The binder covers a helical surface of a ferritin-like diiron domain-containing protein from Pseudomonadota, where hydrophobic side chains lie among charged and polar ones. It is a 76-residue minibinder that meets this surface mainly through its helices 1 and 2.

Target sequence: MSGPTASLKTTQTLNHLKDAYRREAQANMRYLFSARLADAARRPDVANVLRAAADEEKGHALGFLDLLVEFGSETPELVCEQLEDNLKSSIEAELHEFTALYGRYAEVAAQEGFPDIARWFLELAKTGRTHALWLQQCLDGLEKS

Starting binder: GRVWRLEPGRSAAEVALDVVEEIAREFRPRLERLSPERSAKVLAALLKAAMKVVERGGVTEDEAVRAFEEAYREYA

Co-folded model of the target and the binder:
């Protein structure tokens, strides 16, 4: 990387790195989903290709997060340099999702006539609570050492 | 008022999360007026405060509301 001391703060490149990260992360999940479809179609050969592509997209997405850390950008909604800060940011996200976001989405889904989708959002809220608990326990363990 | 107590088989973090969930429901209109980022910071501050109080045996509703108001004032 030419100019390793340059800051990404307030640059178009910062926005492009965030966008590319999100695109690669989404592609990872789309390829994994497609691999499940290929397995259901009894095409493990296709599923294997899709899983290999998904693994590459995962590596690309992690590489973008490495760049965001390397160039000193503060994008806590995506990544922080220190493990403790990433745990805190993740706990914040899980707390918001399980207490407000998914409950609201469930209410709207029910009102619009999609009770199975509403139920799915409520189940995700329960998962978010569990994740917040696990992550808080991890953070507590780090602070004790 | 409600009281959340430590009980056998539950950690302080588990009890504090019950506090956060109930308080967030009670104060949903105020939290919804905040950006997602600020709302998350209020909730994380509430969790931290609730854990400290729960470690002493439990949290009353008045203590939980006070912790929420303090977190809200700081991060809203």

Every structure and outcome here comes from computer prediction, and none has been measured. Each round edits the best design so far and is compared with it. Residues named with numbers up to 76 belong to the binder, and those above 90 to the target.

## Round 1

What happens when E14H, V20W and A44F put rings into both helices? The variant scores far below the starting design and is dropped.

Before the edits, the binder's Glu14 packs against the target's Leu133 and makes a backbone hydrogen bond with Arg129. Val20 only grazes the target's Thr99, and Ala44 grazes Glu92 and Leu95. The variant has no reliably placed complex. Large rings may crowd those narrow gaps, but no single edit can be blamed.

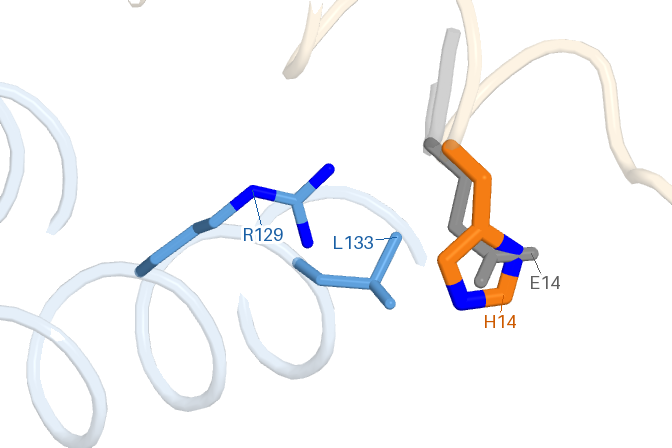
E14H near the target's Arg129 and Leu133, with the variant laid onto the earlier pose, the old side chain gray, the new one orange and target residues blue. Here and below, any dashes link polar atoms that lie close in one sampled model; the text counts only contacts that most of the models share.

## Round 2

Do E7P in a loop, F27Q in helix 1 and R38K in helix 2 make a difference? The variant ranks about level with the starting design, which stays in place.

None of these positions holds a lasting contact with the target before or after, which probably explains why such varied chemistry has so little effect.

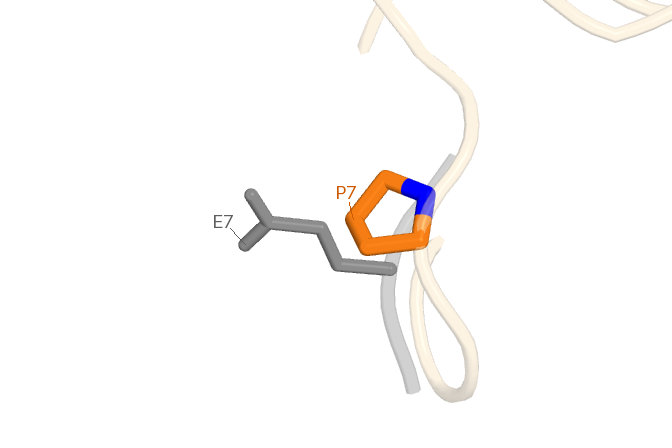
E7P, with no target residue near enough to draw.

## Round 3

How does the binder take E21D in helix 1 and K41E in helix 2? The modelled interaction gets much weaker, and neither edit is kept.

The binder's Glu21 lies against the target's Phe98 and forms a salt bridge with Arg129, while Lys41 pairs with the target's Glu92. Aspartate keeps the charge at 21 but shortens its reach, and glutamate at 41 would set one acid against another. Either could explain why the variant finds no convincing pose.

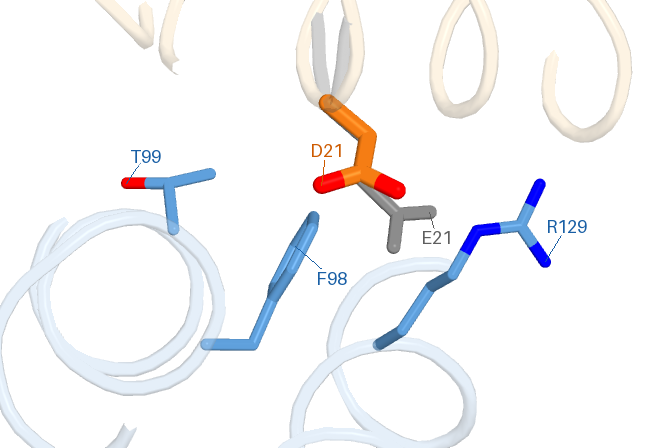
E21D with the target's Phe98, Thr99 and Arg129.

## Round 4

What about the hydrophobic edits A24F, P36L and L43I? Together they rank lower than the starting design and are set aside.

In helix 1, Phe24 keeps alanine's contact with the target's Thr99 and adds Ala100. In helix 2, Leu36 meets the target's His96 as proline did, Ile43 adds Thr99 to its contact with Leu95, and the unedited Ala40 reaches His96. These added contacts do not explain the decline.

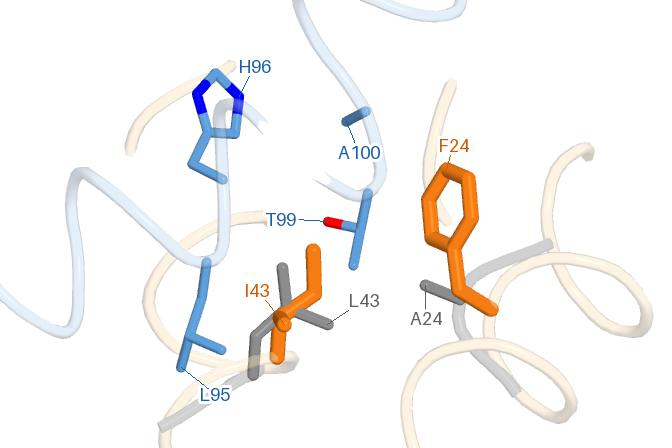
L43I and A24F with the target's Leu95, His96, Thr99 and Ala100.

## Round 5

What does A13V do alone in helix 1? It scores above the starting design, and the variant becomes the best design so far.

The binder's Ala13 only brushes the target's Leu133 and Gln136, whereas valine rests against both. Its extra methyl groups plausibly fill a small gap beside the leucine. With nothing else changed, the credit belongs to this edit.

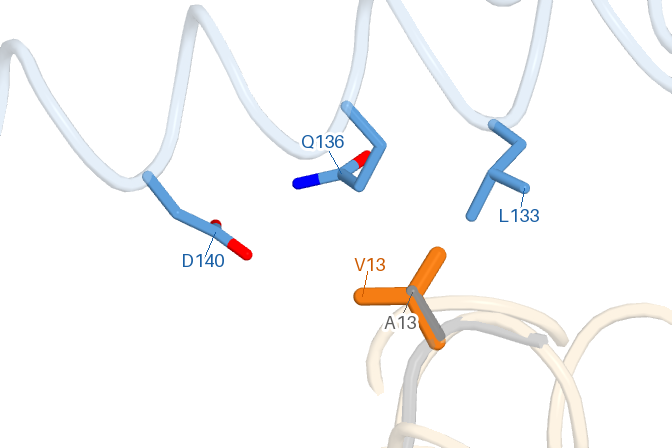
A13V with the target's Leu133, Gln136 and Asp140.

## Round 6

How do A24L and A40N fare, with one alanine enlarged in each helix? The variant is expected to be a much weaker binder and is discarded.

The binder's Ala24 sits against the target's Thr99, and Ala40 against Glu92. After the edits, no dependable pose emerges. Since the bulkier Phe24 still allowed a pose in round 4, crowding by Asn40 is a reasonable suspicion, though it is not tested alone.

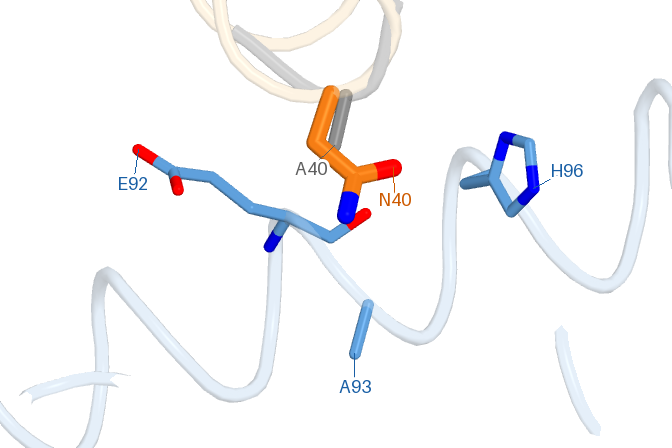
A40N near the target's Glu92, Ala93 and His96, with the variant laid onto the earlier pose.

## Round 7

Where do S39H and K48Q, both in helix 2, lead? The modelled interaction gets stronger, and both edits carry forward.

The binder's Ser39 hardly reaches the target's His96, but histidine's larger ring packs against it. Lys48 has no stable partner, while glutamine's amide forms a hydrogen bond with the target's Gln136. His96 also gains a contact with the binder's Leu43 and loses one with Pro36. Either edit, or both, could account for the gain.

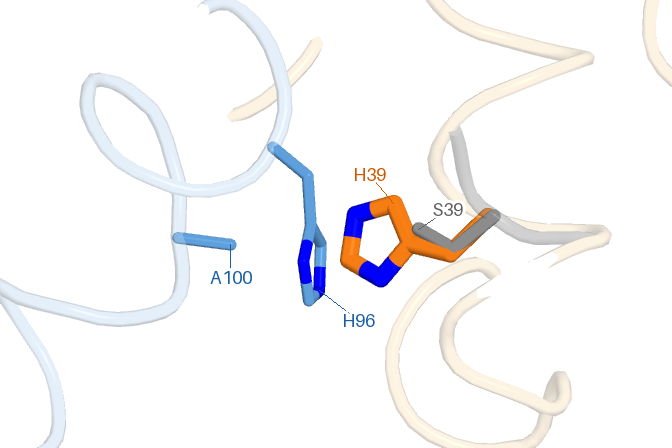
S39H with the target's His96 and Ala100.

## Round 8

What comes of I23M in helix 1 with A40G and M51K in helix 2? This variant ranks higher and takes over as the best design so far.

The binder's Met51 leaned on the target's Gln136, whereas Lys51 lies against Asp140 and forms a salt bridge with it. Gly40 gives up alanine's packing on Glu92 and only skims that area. Position 23 stays out of steady contact.

Helix 2 also rearranges its contacts: Pro36 regains the target's His96, Lys41 packs on Glu92, Leu43 trades His96 for Thr99, and Leu47 leaves Leu95. The new charge pair is an appealing explanation, but the room freed by glycine may matter too.

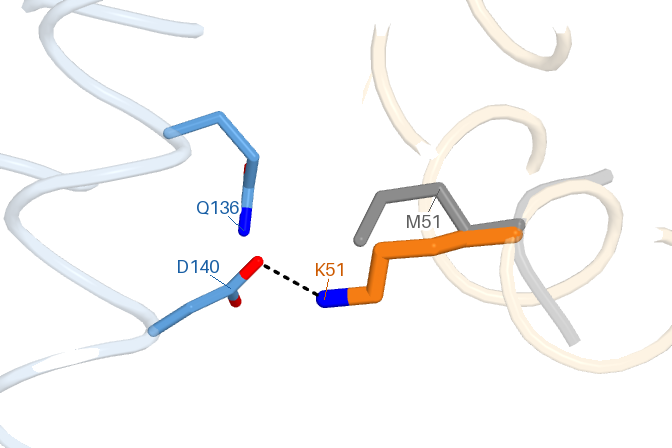
M51K with the target's Gln136 and Asp140.

## Round 9

What follows from P29D and R33G in helix 1, plus L47F in helix 2? The result scores below the best design so far and is not kept.

The binder's Leu47 now rests on the target's Gln136, and phenylalanine extends that contact to Ile91 and Leu95. His39 gains a hydrogen bond to the target's His96, but Lys41 stops packing on Glu92 and Leu43 loses Thr99. Positions 29 and 33 have no regular target contact in either design. The ring may displace helix 2, or the other edits may unsettle helix 1.

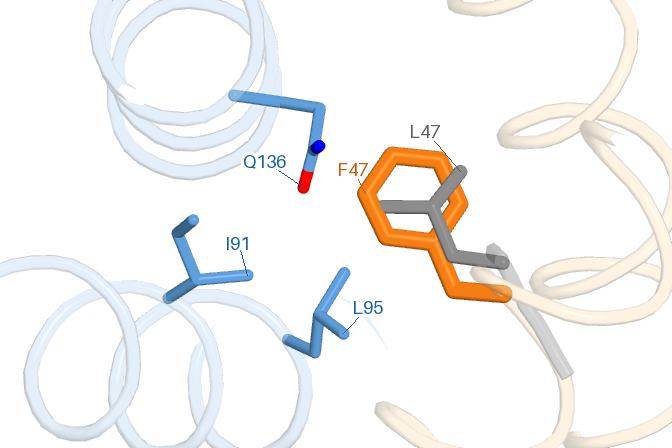
L47F with the target's Ile91, Leu95 and Gln136.

## Round 10

How does helix 2 respond to H39R, L47I and K51Q? The variant is expected to be a weaker binder, so the edits are dropped.

Arg39 reaches beyond the target's His96 to Thr99 and Ala100, with hydrogen bonds to Thr99, including its backbone. Ile47 touches the target's Leu95 as well as Gln136. However, neutral Gln51 offers Asp140 a hydrogen bond in place of a salt bridge, the binder's Gln48 loses its bond to Gln136, and Lys41 no longer packs on Glu92. Those losses may outweigh the gains.

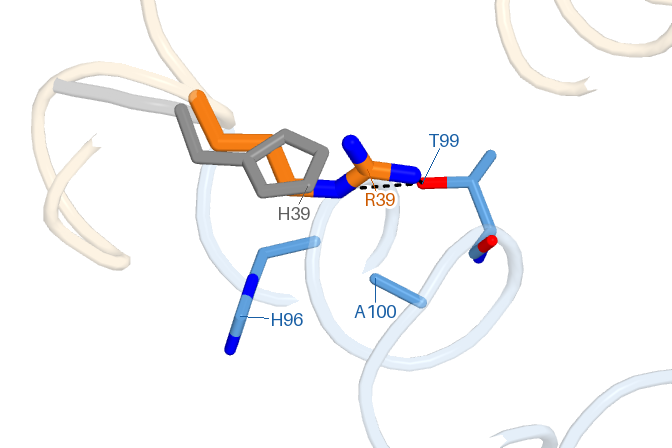
H39R with the target's His96, Thr99 and Ala100.

## Round 11

What is the effect of V13D in helix 1 and V42I in helix 2? The modelled interaction weakens, and the best design so far stands.

Aspartate loses valine's packing against the target's Leu133 and Gln136 and brings a negative charge close to Asp140. Position 42 has no persistent target contact either way, so lost packing and repulsion at 13 are the likelier cause.

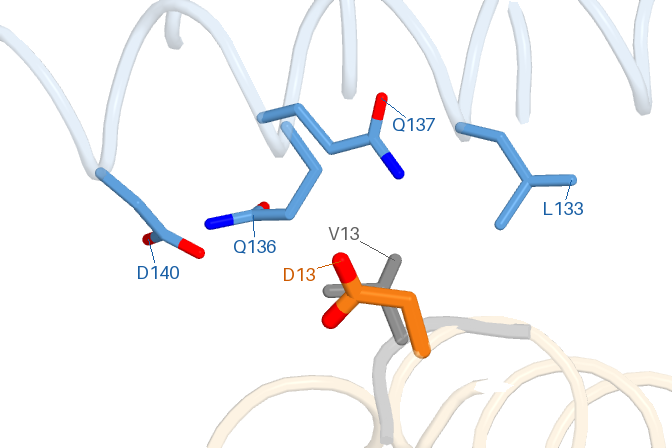
V13D with the target's Leu133, Gln136, Gln137 and Asp140.

## Round 12

What do L17T in helix 1 and K41Y in helix 2 bring? The pair ranks far lower and is rejected.

The binder's Leu17 nestles among the target's Phe98, Arg129 and Leu133, a space that the shorter, more polar threonine would probably fill poorly. Tyrosine removes the positive charge that Lys41 presents to the target's Glu92. The variant cannot be placed with confidence, and the two effects cannot be separated.

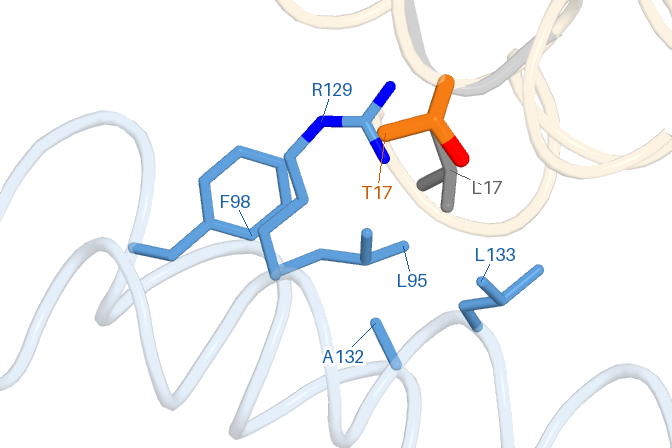
L17T near the target's Leu95, Phe98, Arg129, Ala132 and Leu133, with the variant laid onto the earlier pose.

## Round 13

Does it matter if E32D shortens an acid in helix 1? The variant scores about the same as the best design so far and is not adopted.

The binder's Glu32 paired with the target's Arg104 in the starting design but by now has no steady contact. Aspartate restores that salt bridge with no clear benefit, perhaps because water competes for charges at the edge of an interface.

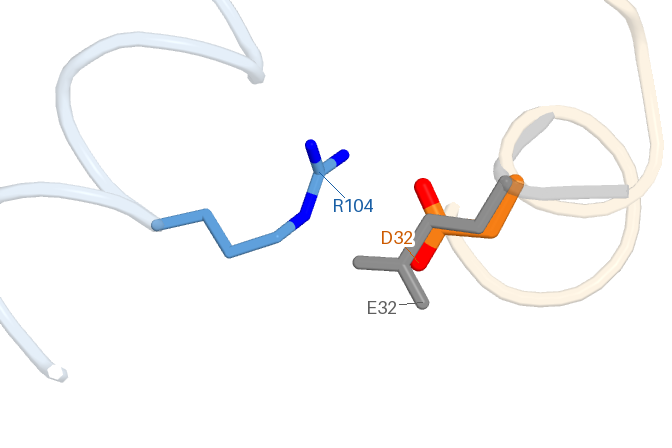
E32D with the target's Arg104.

## Round 14

How do S11A, V13W and E14N play out where the loop enters helix 1? They score below the best design so far and go no further.

Ala11 loses serine's faint touch on the target's Leu133 and Gln137. Trp13 lies against Gln136 and Asp140, abandoning valine's contact with Leu133. Asn14 keeps the backbone hydrogen bond with the target's Arg129 and adds another, but it too leaves Leu133. The binder's Lys51 loses its salt bridge, possibly because tryptophan intrudes, and Lys41 loses its packing on Glu92.

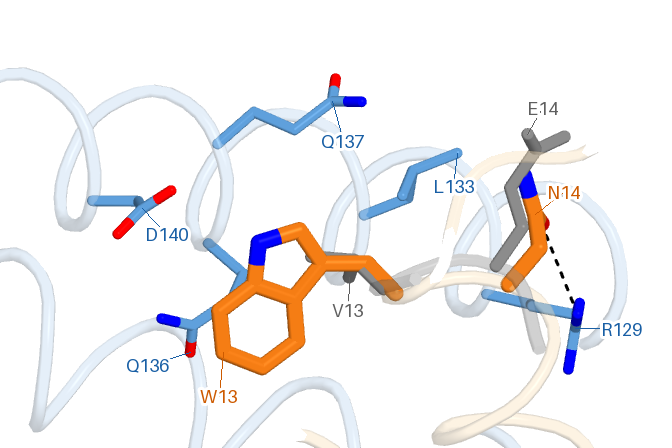
V13W and E14N with the target's Arg129, Leu133, Gln136, Gln137 and Asp140.

## Round 15

What about E32L in helix 1 alongside P36D and K51A in helix 2? The modelled interaction is weaker, and none of them carries forward.

Leu32 gains packing against the target's Arg104, and Asp36 adds a hydrogen bond to the His96 contact that proline had. Ala51, short and uncharged, loses Asp140 altogether. Elsewhere the binder's Ser11 bonds to the target's Gln137 and Leu47 regains Leu95, while Leu17 loses Phe98 and Gln48 its bond to Gln136. As in round 10, removing Lys51 is a plausible contributor.

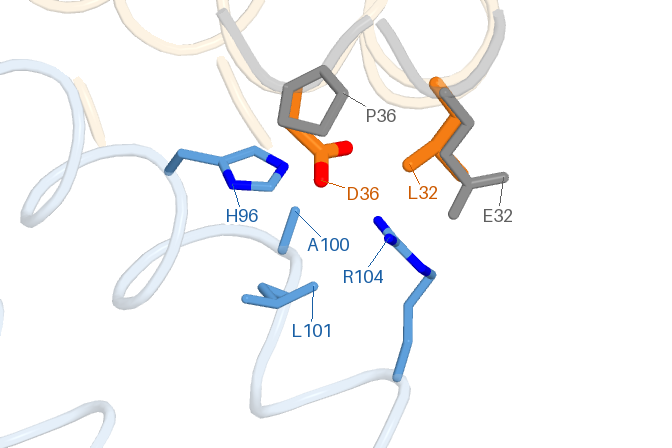
P36D and E32L with the target's His96, Ala100, Leu101 and Arg104.

## Round 16

What happens with V13N in helix 1 and G40A and K51G in helix 2? The variant ranks far lower and is left behind.

Asn13 keeps the target's Gln136 and forms a hydrogen bond with Asp140, but lets go of Leu133. Gly51 has no side chain to pair with Asp140 and may loosen the helix. Ala40 presses on the target's Glu92 and His96, which glycine only skimmed. The binder's Pro36, Lys41 and Leu43 lose the packing they gained in round 8, while Leu47 recovers Leu95. That reversal hints that Gly40 helps seat helix 2, though it is never isolated.

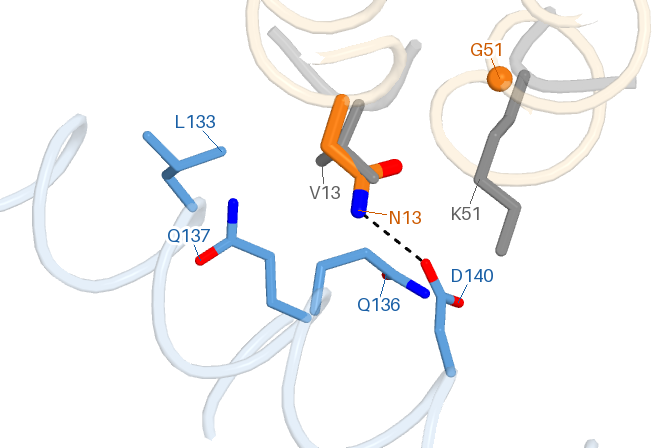
V13N and K51G with the target's Leu133, Gln136, Gln137 and Asp140.

## Round 17

How does the design take D18Q in helix 1 and K41F in helix 2, which each remove a charge? It is expected to be a far weaker binder, and neither edit is retained.

The binder's Asp18 forms a salt bridge with the target's Arg129, which glutamine scarcely reaches. Phe41 still lies against Glu92 but cannot pair with its charge. Arg129 also loses its backbone hydrogen bond with the binder's Glu14 and its packing with Leu17. Relief of the nearby like charge from the binder's Arg10 apparently does not compensate.

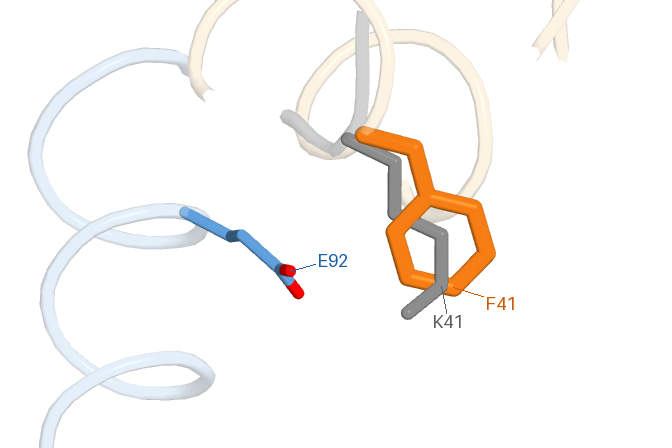
K41F with the target's Glu92.

## What this target wants

The best design overall comes from round 8 and carries A13V, I23M, S39H, A40G, K48Q and M51K. It scores far above the starting design, and its interface is predicted with confidence.

Final binder: GRVWRLEPGRSAVEVALDVVEEMAREFRPRLERLSPERHGKVLAALLQAAKKVVERGGVTEDEAVRAFEEAYREYA

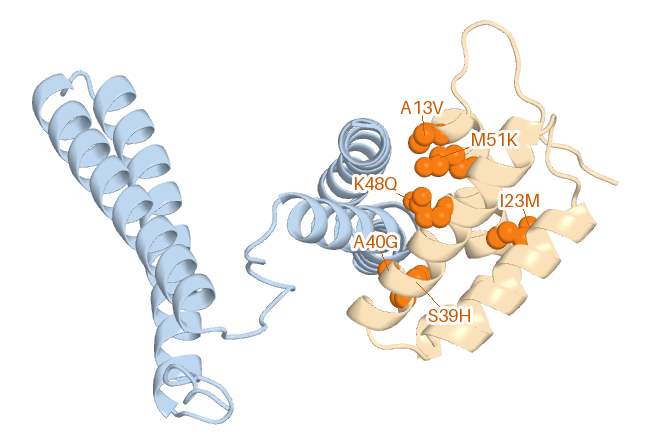
The final complex, with the target pale blue, the binder pale orange and side chains that differ from the start as orange spheres.

On the binder's helix 1, the predictions favor a compact hydrophobic residue at 13 and leucine at 17, both against the target's Leu133, with Leu17 also reaching Phe98. Acids at 18 and 21 pair with the target's Arg129, beside the backbone bond from Glu14. Small Ala24 rests on Thr99, and Arg28 pairs with Glu107.

On helix 2, they favor lysines at 41 and 51, facing the target's Glu92 and Asp140, and very little bulk at 40. The binder's Pro36 and His39 meet the target's His96, Leu43 covers Leu95 and Thr99, and Leu47 and the amide of Gln48 engage Gln136.

The predictions discourage removing either lysine, weakening the acids around the target's Arg129, and putting polar or very large side chains at binder position 13. Only A13V is shown to help on its own, so the other preferences are inferred from the modelled contacts and from combined edits. Extra contacts alone are a poor guide, since several variants gain them and still rank lower.